# Side-chain replacements in a nanobody designed against a DUF2017 family protein

The starting design was a 118-residue nanobody (VHH) modelled against a mostly helical face of a DUF2017 family protein from Actinomycetota. Nothing was measured in the laboratory; all structures and binding outcomes were computed.

Target sequence, possibly a single domain: MLSQRQAFRNRPRQGLIEICLDDHDRLLIADLAGQFRSLLSEGDDAALQRLYPTAYPDHPEHNVEYGQLVHDDLLRGRLEAIEVVEATAQEPSLSLDQLNAWITVVSGLRLVVGTRLDVSEQDEFDPEAEDAPMQSLLWWLAMLLDEAVTAASDYLPDPLTP

Starting nanobody: ELQLVESGGGLVQAGGSLTVSCAASGRIDSPLFMGWSRQAPGKERELVAVILVFGSTYYADTVKGRFTISRDNAKNTLYLQMNSLKPEDTAMYYCAARHISYLGISYWGQGTQVTVSG

Predicted structure:
């Protein structure tokens, strides 16, 4: 029976969530957060299409103004979360608000990576395909996201703690 | 199962150069990273250099500009070229890799000793 390591561990009596990632994984998430910042700042990559949903599908004339307002708000929120991930990637633990920033960034990265894989037009994993590194990254991000969401969902502060 | 074997360590004079290598035996399917760490006697292990899944490289500040990490995919081998060596670089050098299949699991080699005299 293999014992799998968790990425996050709740410490609710201390009001924190431990980061159990090793130094290499911490470097990887910080690097990806920086790449995500660069991608968002340029704003013209097709892989961003899933980050900005359309609010008025029946009224395209309204979507320009609504789309710009939602875009700016979502962009600001994601950039703020990226700053938190970069600032905390080497720290021993996170607050719940900081863990939620990690969830925002990992979720956004999954959407970007998933969009890029859809445009590759392969339906099956091929370890010799040019997109095999992207598929590996998607799997890693999915596992990391699942662990982060589980830790956030299980977080219950001790009600007796002042 | 993946095994990593380091080689190329040895004794070198300060100011000299040395290349250490890490051969992977077994299957490596698109590792998320490969890298080098080192540990001097009585000190904690420190990260030296990393190649990430898409080729980005990172170096510790203490080796930046002097060390170069590279990977030969055809030979399944990772290299660390160390130039302008200092006595402070004396350590056991370890290779590490992350396999796609397991979150939080890294494979480590047994290490190769680098000793810089002078």
């Amino acid at each position: 029976m293999l014992s799998q390591r968790q990425a996050f561990r709740n410490r609710p009596r201390q009001g924190l969530i431990e980061i159990c990632l090793d130094d290499h994984d911490r470097l990887l998430i910080a690097d990806l957060a920086g790449q995500f910042r660069s991608l968002l700042s340029e704003g013209d990559d097709a892989a961003l299409q899933r980050l900005y949903p359309t609010a008025y599908p029946d009224h395209p004339e309204h979507n320009v103004e609504y789309g710009q307002l939602v875009h700016d708000d979502l962009l600001r929120g994601r950039l703020e979360a990226i700053e938190v991930v970069e600032a905390t990637a080497q720290e021993p633990s996170l607050s719940l608000d900081q863990l939620n920033a990690w969830i925002t960034v990992v979720s956004g990265l999954r959407l970007v990576v998933g969009t890029r894989l859809d445009v590759s037009e392969q339906d099956e994993f091929d370890p010799e395909a040019e997109d095999a590194p992207m598929q590996s990254l998607l799997w890693w991000l999915a596992m990391l996201l699942d662990e982060a969401v589980t830790a956030a969902s299980d977080y219950l502060p001790d009600p007796l703690t002042p | 199962e993946l095994q990593l074997v380091e080689s190329g360590g040895g004794l070198v004079q300060a100011g000299g150069s040395l290349t250490v290598s890490c051969a992977a035996s077994g299957r490596i399917d698109s590792p998320l990273f490969m890298g080098w760490s080192r540990q001097a006697p009585g000190k904690e292990r420190e990260l030296v250099a990393v190649i990430l899944v898409f080729g980005s490289t990172y170096y510790a500040d203490t080796v930046k500009g002097r060390f170069t990490i590279s990977r030969d995919n055809a030979k399944n081998t990772l290299y660390l070229q160390m130039n302008s060596l200092k006595p402070e670089d004396t350590a056991m050098y370890y290779c590490a890799a992350r396999h796609i299949s397991y979150l939080g699991i890294s494979y480590w080699g047994q290490g190769t000793q680098v000793t810089v005299s002078g």

Residues were numbered sequentially along each chain, not by an antibody scheme. The binder's Phe33, Leu47, Val50 and Trp108 gathered around target His24, while Leu52 and Tyr58 lay further along that helix. Binder Leu32 bridged target Leu28 and Trp140, the latter on a second helix also reached by CDR2 and CDR3. Each mutant was built on and compared with the best design so far, termed the template.

## Arg54 and Met106

Arginine in place of Phe54, with methionine in place of Ser106, gave a far poorer predicted binder. In the template, Phe54 of CDR2 lay against target Met134 and Leu137, and Ser106 of CDR3 hydrogen-bonded to target Asp22. The mutant could not be placed reliably, but a charge beside hydrophobic residues and a missing hydroxyl were both plausible costs.

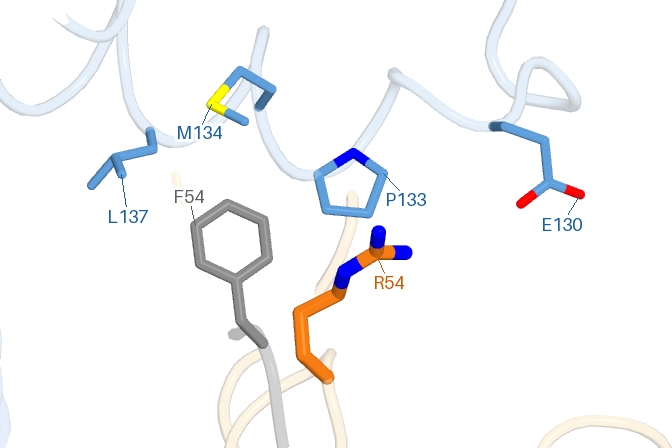
Arginine (orange) in place of Phe54 (gray), overlaid on the template's pose, with target Met134 and Leu137 (blue). In every panel, a dashed line is a polar contact in that particular model; some don't hold up in repeat predictions, and the text doesn't count them.

## Gly30 and His98

With glycine in place of Ser30 and histidine in place of Arg98, the nanobody was predicted to bind more weakly. Ser30 of CDR1 had touched target Ala132, and Arg98 of CDR3 had formed salt bridges with target Asp22 and Asp25. Histidine, shorter and mostly neutral, probably could not sustain these, although the mutant's position was uncertain.

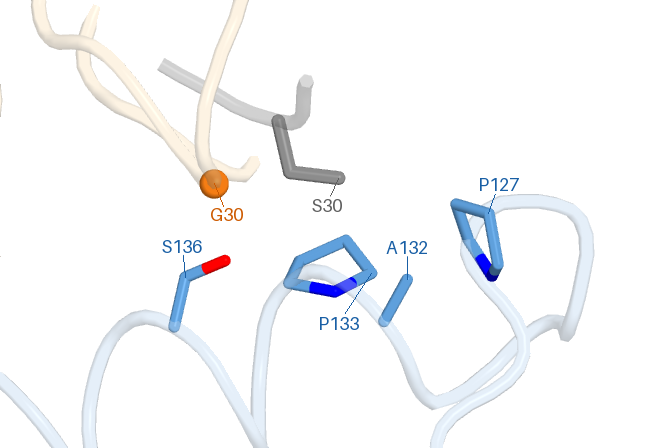
Glycine in place of Ser30, overlaid on the template's pose, with target Ala132 and Pro133.

## Thr33 and Gly54

Threonine in place of Phe33 and glycine in place of Phe54 were together expected to hurt greatly. The first ring had met target His24, and the second target Met134 and Leu137. No dependable complex emerged, so lost aromatic packing on both helices was only an inferred cause.

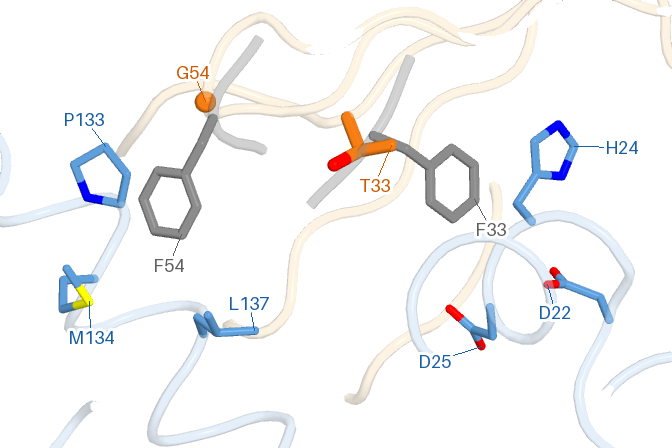
Thr33 and Gly54 overlaid on the template's pose, with target His24, Met134 and Leu137.

## His98 and Pro104

The mutant with histidine in place of Arg98 and proline in place of Gly104 was expected to be a much weaker binder. Its binding mode was unresolved. Gly104 had only grazed target Arg5 and Asp25, but proline restricts the backbone and may have distorted CDR3, compounding the loss of arginine's salt bridges.

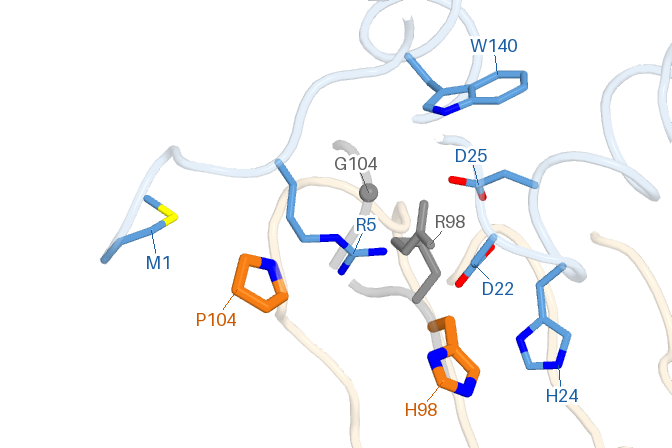
The His98 and Pro104 replacements, with target Arg5, Asp22 and Asp25.

## Ile53 and Gly100

Isoleucine in place of Val53, with glycine in place of Ile100, gave a far better predicted binder, which became the template. Ile53 kept valine's contact with target Pro133. Whereas Ile100 had rested against target Ser136, Gly100 hydrogen-bonded to it through the backbone. Shedding a branched side chain may have let CDR3 approach the helix, though neither replacement was tested alone.

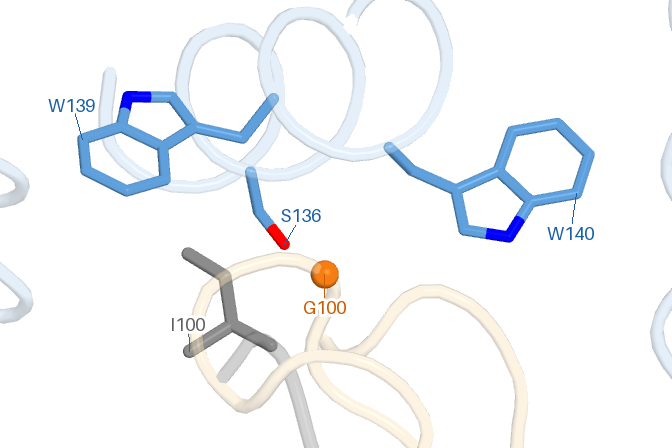
Glycine in place of Ile100, with target Ser136, Trp139 and Trp140.

## Tyr52 and Ser54

With tyrosine in place of Leu52 and serine in place of Phe54, the nanobody was predicted to bind far more weakly. In the new template, Leu52 met target Leu28 and Asp31, and Phe54 covered target Leu32, Met134 and Leu137. Serine presumably left that patch exposed, and tyrosine may have fitted poorly, but no reliable structure was available to check.

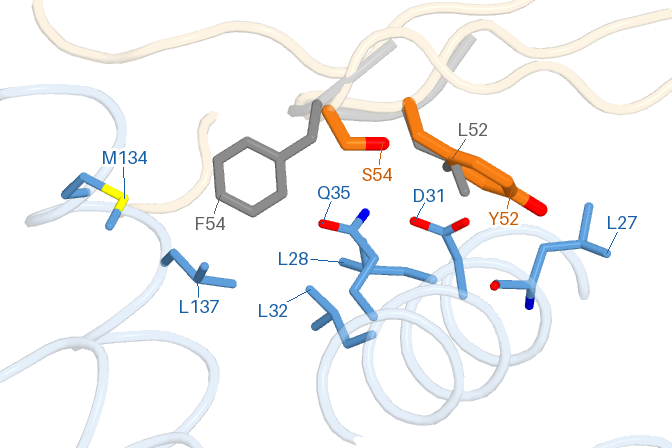
Tyr52 and Ser54 overlaid on the template's pose, with target Leu28, Asp31 and Leu137.

## Thr33 and Lys98

A much poorer predicted binder resulted from threonine in place of Phe33 and lysine in place of Arg98. Its placement was uncertain. Lysine preserved the charge that had paired with target Asp25, so the cost may have lain in losing arginine's reach and forked end, the ring against target His24, or both.

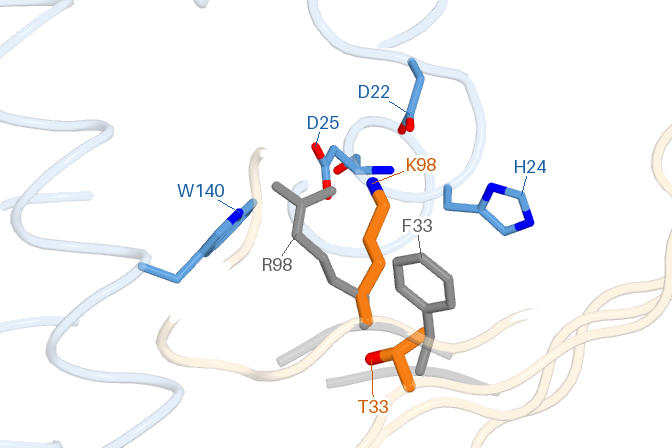
Thr33 and Lys98 overlaid on the template's pose, with target His24 and Asp25.

## Leu53 and Ile101

Leucine in place of Ile53, combined with isoleucine in place of Ser101, was expected to hurt. Leu53 retained target Pro133 and also reached Leu137. Binder position 101 stayed peripheral, brushing target Trp139 and Met143 instead of Phe125 and Trp139. These contacts did not explain the decline.

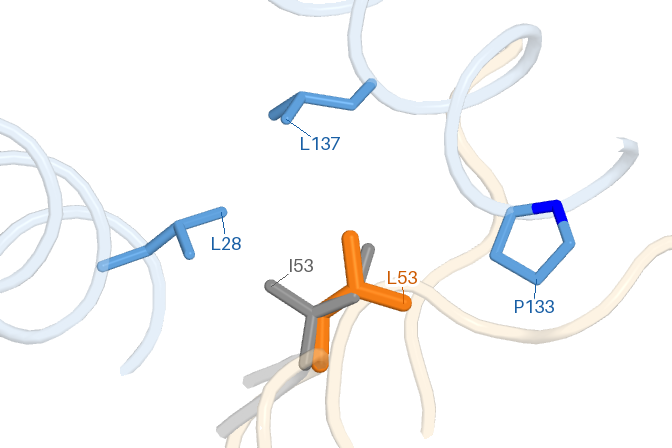
Leucine in place of Ile53, with target Pro133 and Leu137.

## Phe29 and Asn54

The mutant carrying phenylalanine in place of Asp29 and asparagine in place of Phe54 was expected to be a far weaker binder. Asp29 had merely skimmed target Pro127 and Glu128, making the loss of Phe54's hydrophobic packing the likelier cause. Without a trustworthy complex, an effect on CDR1 could not be excluded.

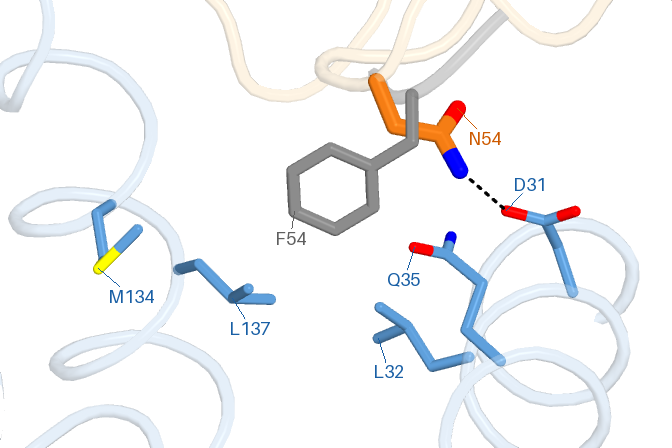
Asparagine in place of Phe54, with target Leu32, Met134 and Leu137.

## Phe52 and Thr54

Phenylalanine in place of Leu52 and threonine in place of Phe54 left predicted binding about the same, and the template was retained. Phe52 lay against target Leu27 and Leu28. Thr54 traded the hydrophobic patch for hydrogen bonds to target Asp31 and Gln35, while binder Ser56 gained one to Gln35. These new contacts may have offset the missing ring at position 54.

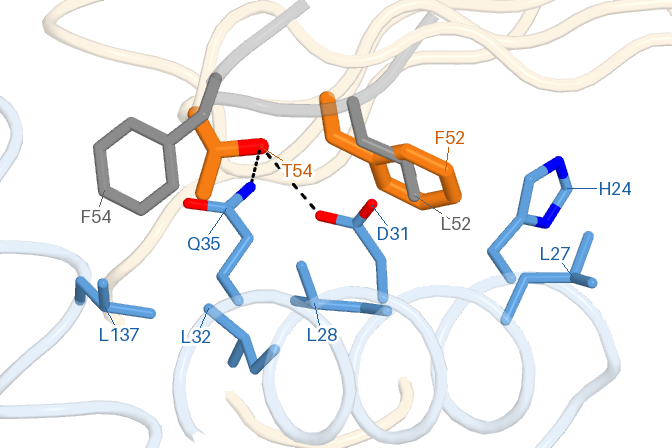
The Phe52 and Thr54 replacements, with target Leu27, Leu28, Asp31 and Gln35.

## Ile52 and Tyr54

Isoleucine in place of Leu52 and tyrosine in place of Phe54 were jointly expected to hurt severely. Although both were conservative, the mutant found no well-defined position. Branching nearer the backbone may have disturbed packing on target Leu28, and tyrosine's hydroxyl may have been ill-suited to the surface around target Met134.

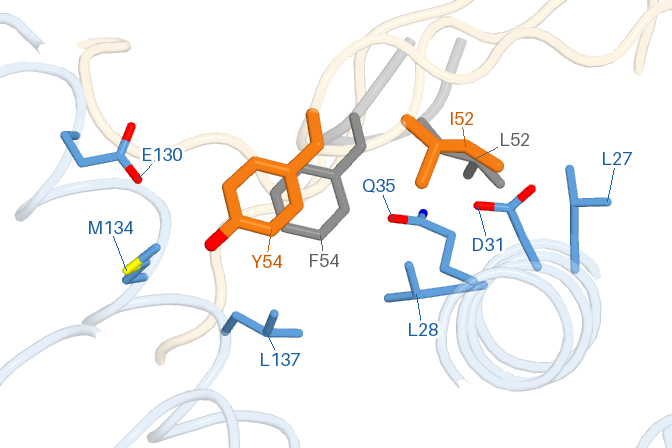
The Ile52 and Tyr54 replacements, with target Leu28, Met134 and Leu137.

## Met32 and Val53

Given methionine in place of Leu32 and valine in place of Ile53, the nanobody was predicted to bind much more weakly. Binder Leu32 had nestled among target Leu28, Ser136, Leu137 and Trp140. Flexible methionine perhaps filled that space less well, and the return to valine may have reduced packing on target Pro133. The modelled complex was too uncertain to tell.

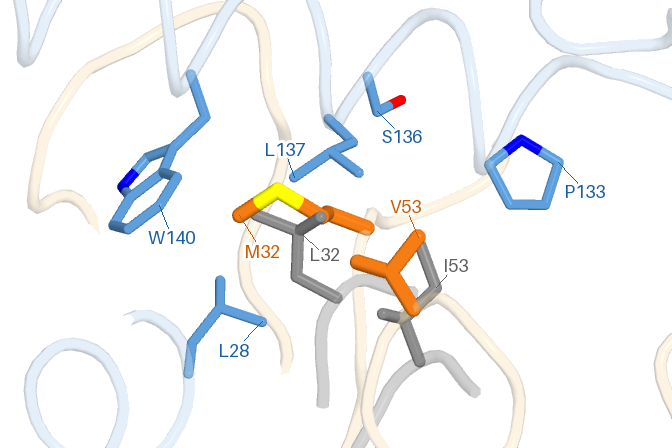
The Met32 and Val53 replacements, with target Leu28, Pro133 and Trp140.

## Phe58 and Arg101

Phenylalanine in place of Tyr58, with arginine in place of Ser101, gave a comparable predicted binder that was not carried forward. Phe58 kept target Leu27 but lost Asp31, Arg101 found no lasting partner, and binder Ser30 gained a backbone hydrogen bond to target Ser136. The tyrosine hydroxyl thus appeared dispensable in this setting.

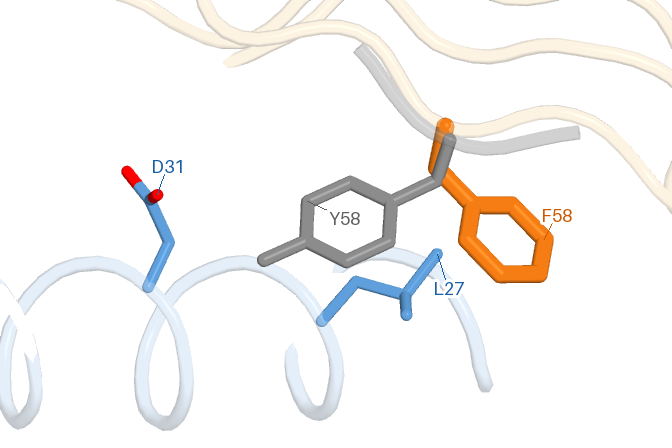
Phenylalanine in place of Tyr58, with target Leu27 and Asp31.

## Tyr54 and Val58

A weaker binder was expected from tyrosine in place of Phe54 and valine in place of Tyr58. Of the former target partners, Tyr54 kept only Leu137 and Val58 only Leu27. The nanobody shifted: its Pro31 settled on target Ala132, Pro133 and Ser136, its Ser30 left Pro133, and its Leu32 left Leu28 and Ser136. The new packing apparently did not repay the losses.

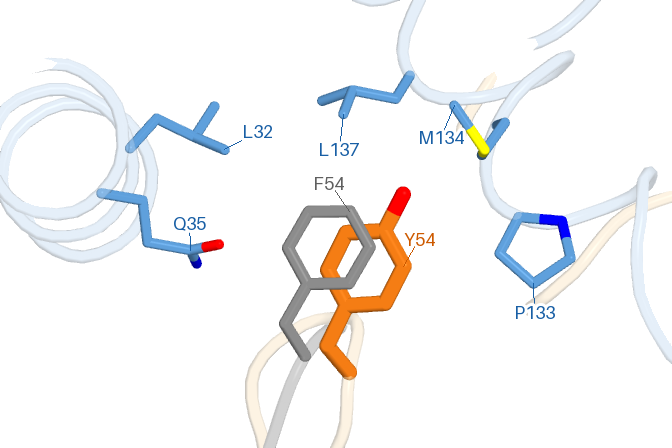
Tyrosine in place of Phe54, with target Leu32, Met134 and Leu137.

## Arg56 and Ser100

Arginine in place of Ser56 and serine in place of Gly100 produced a far poorer predicted binder. Arg56 exchanged a hydrogen bond to target Asp31 for a salt bridge. Ser100 pressed against target Ser136, and the backbone hydrogen bond moved to target Trp139. Neither change looked harmful in itself, although any side chain at position 100 may have hindered the loop's approach.

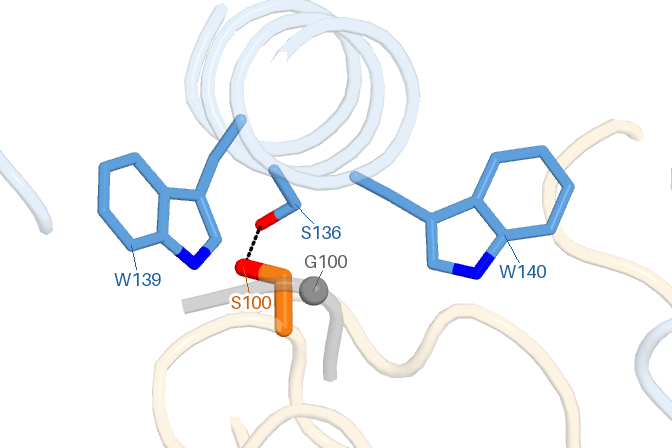
Serine in place of Gly100, with target Ser136 and Trp139.

## Ser54 and Val98

Serine in place of Phe54, alongside valine in place of Arg98, was expected to hurt greatly. The pair removed both the ring on the target's hydrophobic patch and the charge facing target Asp25. Either loss could have contributed, and no credible arrangement of the complex was obtained.

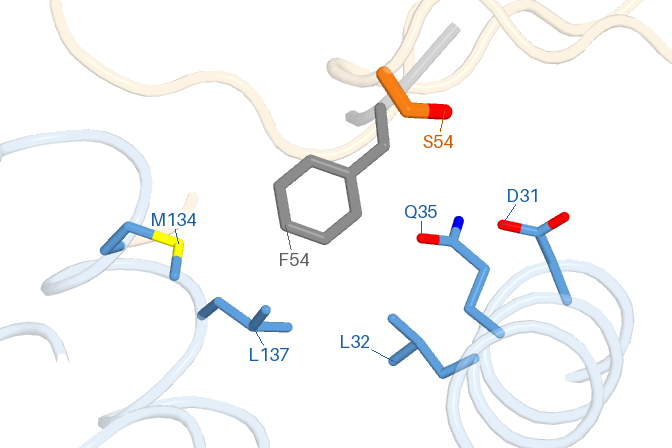
Serine in place of Phe54, overlaid on the template's pose, with target Met134 and Leu137.

## Asn30 and Gly101

With asparagine in place of Ser30 and glycine in place of Ser101, the nanobody was predicted to bind more tightly and became the template. Asn30 stayed against target Pro133, and Gly101 only skirted the helix around target Trp139. The gains lay elsewhere: binder Val50 met target Leu27, Leu103 met target Leu21, and Gly104 made a backbone hydrogen bond to target Asp25. Glycine may have let CDR3 settle differently, but its share was not isolated.

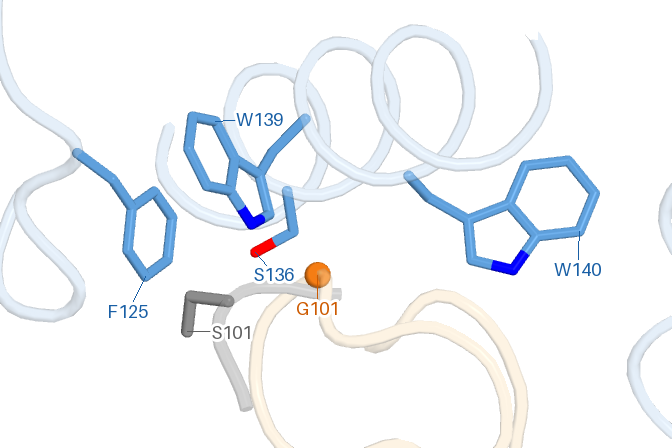
Glycine in place of Ser101, with target Ser136, Trp139, Trp140 and Met143.

## The resulting design and the target's preferences

The best design overall carried Asn30, Ile53, Gly100 and Gly101. It was a far better predicted binder than the start, with an interface modelled at moderate confidence.

Final nanobody: ELQLVESGGGLVQAGGSLTVSCAASGRIDNPLFMGWSRQAPGKERELVAVILIFGSTYYADTVKGRFTISRDNAKNTLYLQMNSLKPEDTAMYYCAARHGGYLGISYWGQGTQVTVSG

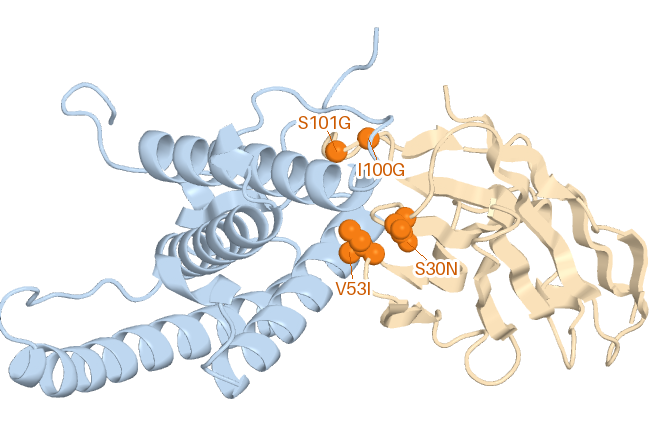
The whole final complex, with the target pale blue, the binder pale orange and side chains differing from the start as orange spheres.

The predictions favored hydrophobic coverage of both helices, flanked by charge pairs. Binder Phe33, Leu47, Val50 and Trp108 surrounded target His24, binder Leu32 and Leu52 covered target Leu28, and Leu103 lay on target Trp140 and Met143. Arg98 paired with target Asp22 and Asp25, and Arg27, which was never varied, with target Glu128.

Because replacements came in pairs, individual preferences remained inferences. The predictions favored isoleucine at position 53 against target Pro133, phenylalanine at 54 against target Met134 and Leu137, an aromatic ring at 58 beside target Leu27, and glycines at 100 and 101. They disfavored mutants that gave up the binder's Leu32, Phe33 or Arg98, put proline at 104, or placed a side chain at 100. Losing Phe54 was tolerated only when threonine, accompanied by Phe52, supplied hydrogen bonds instead.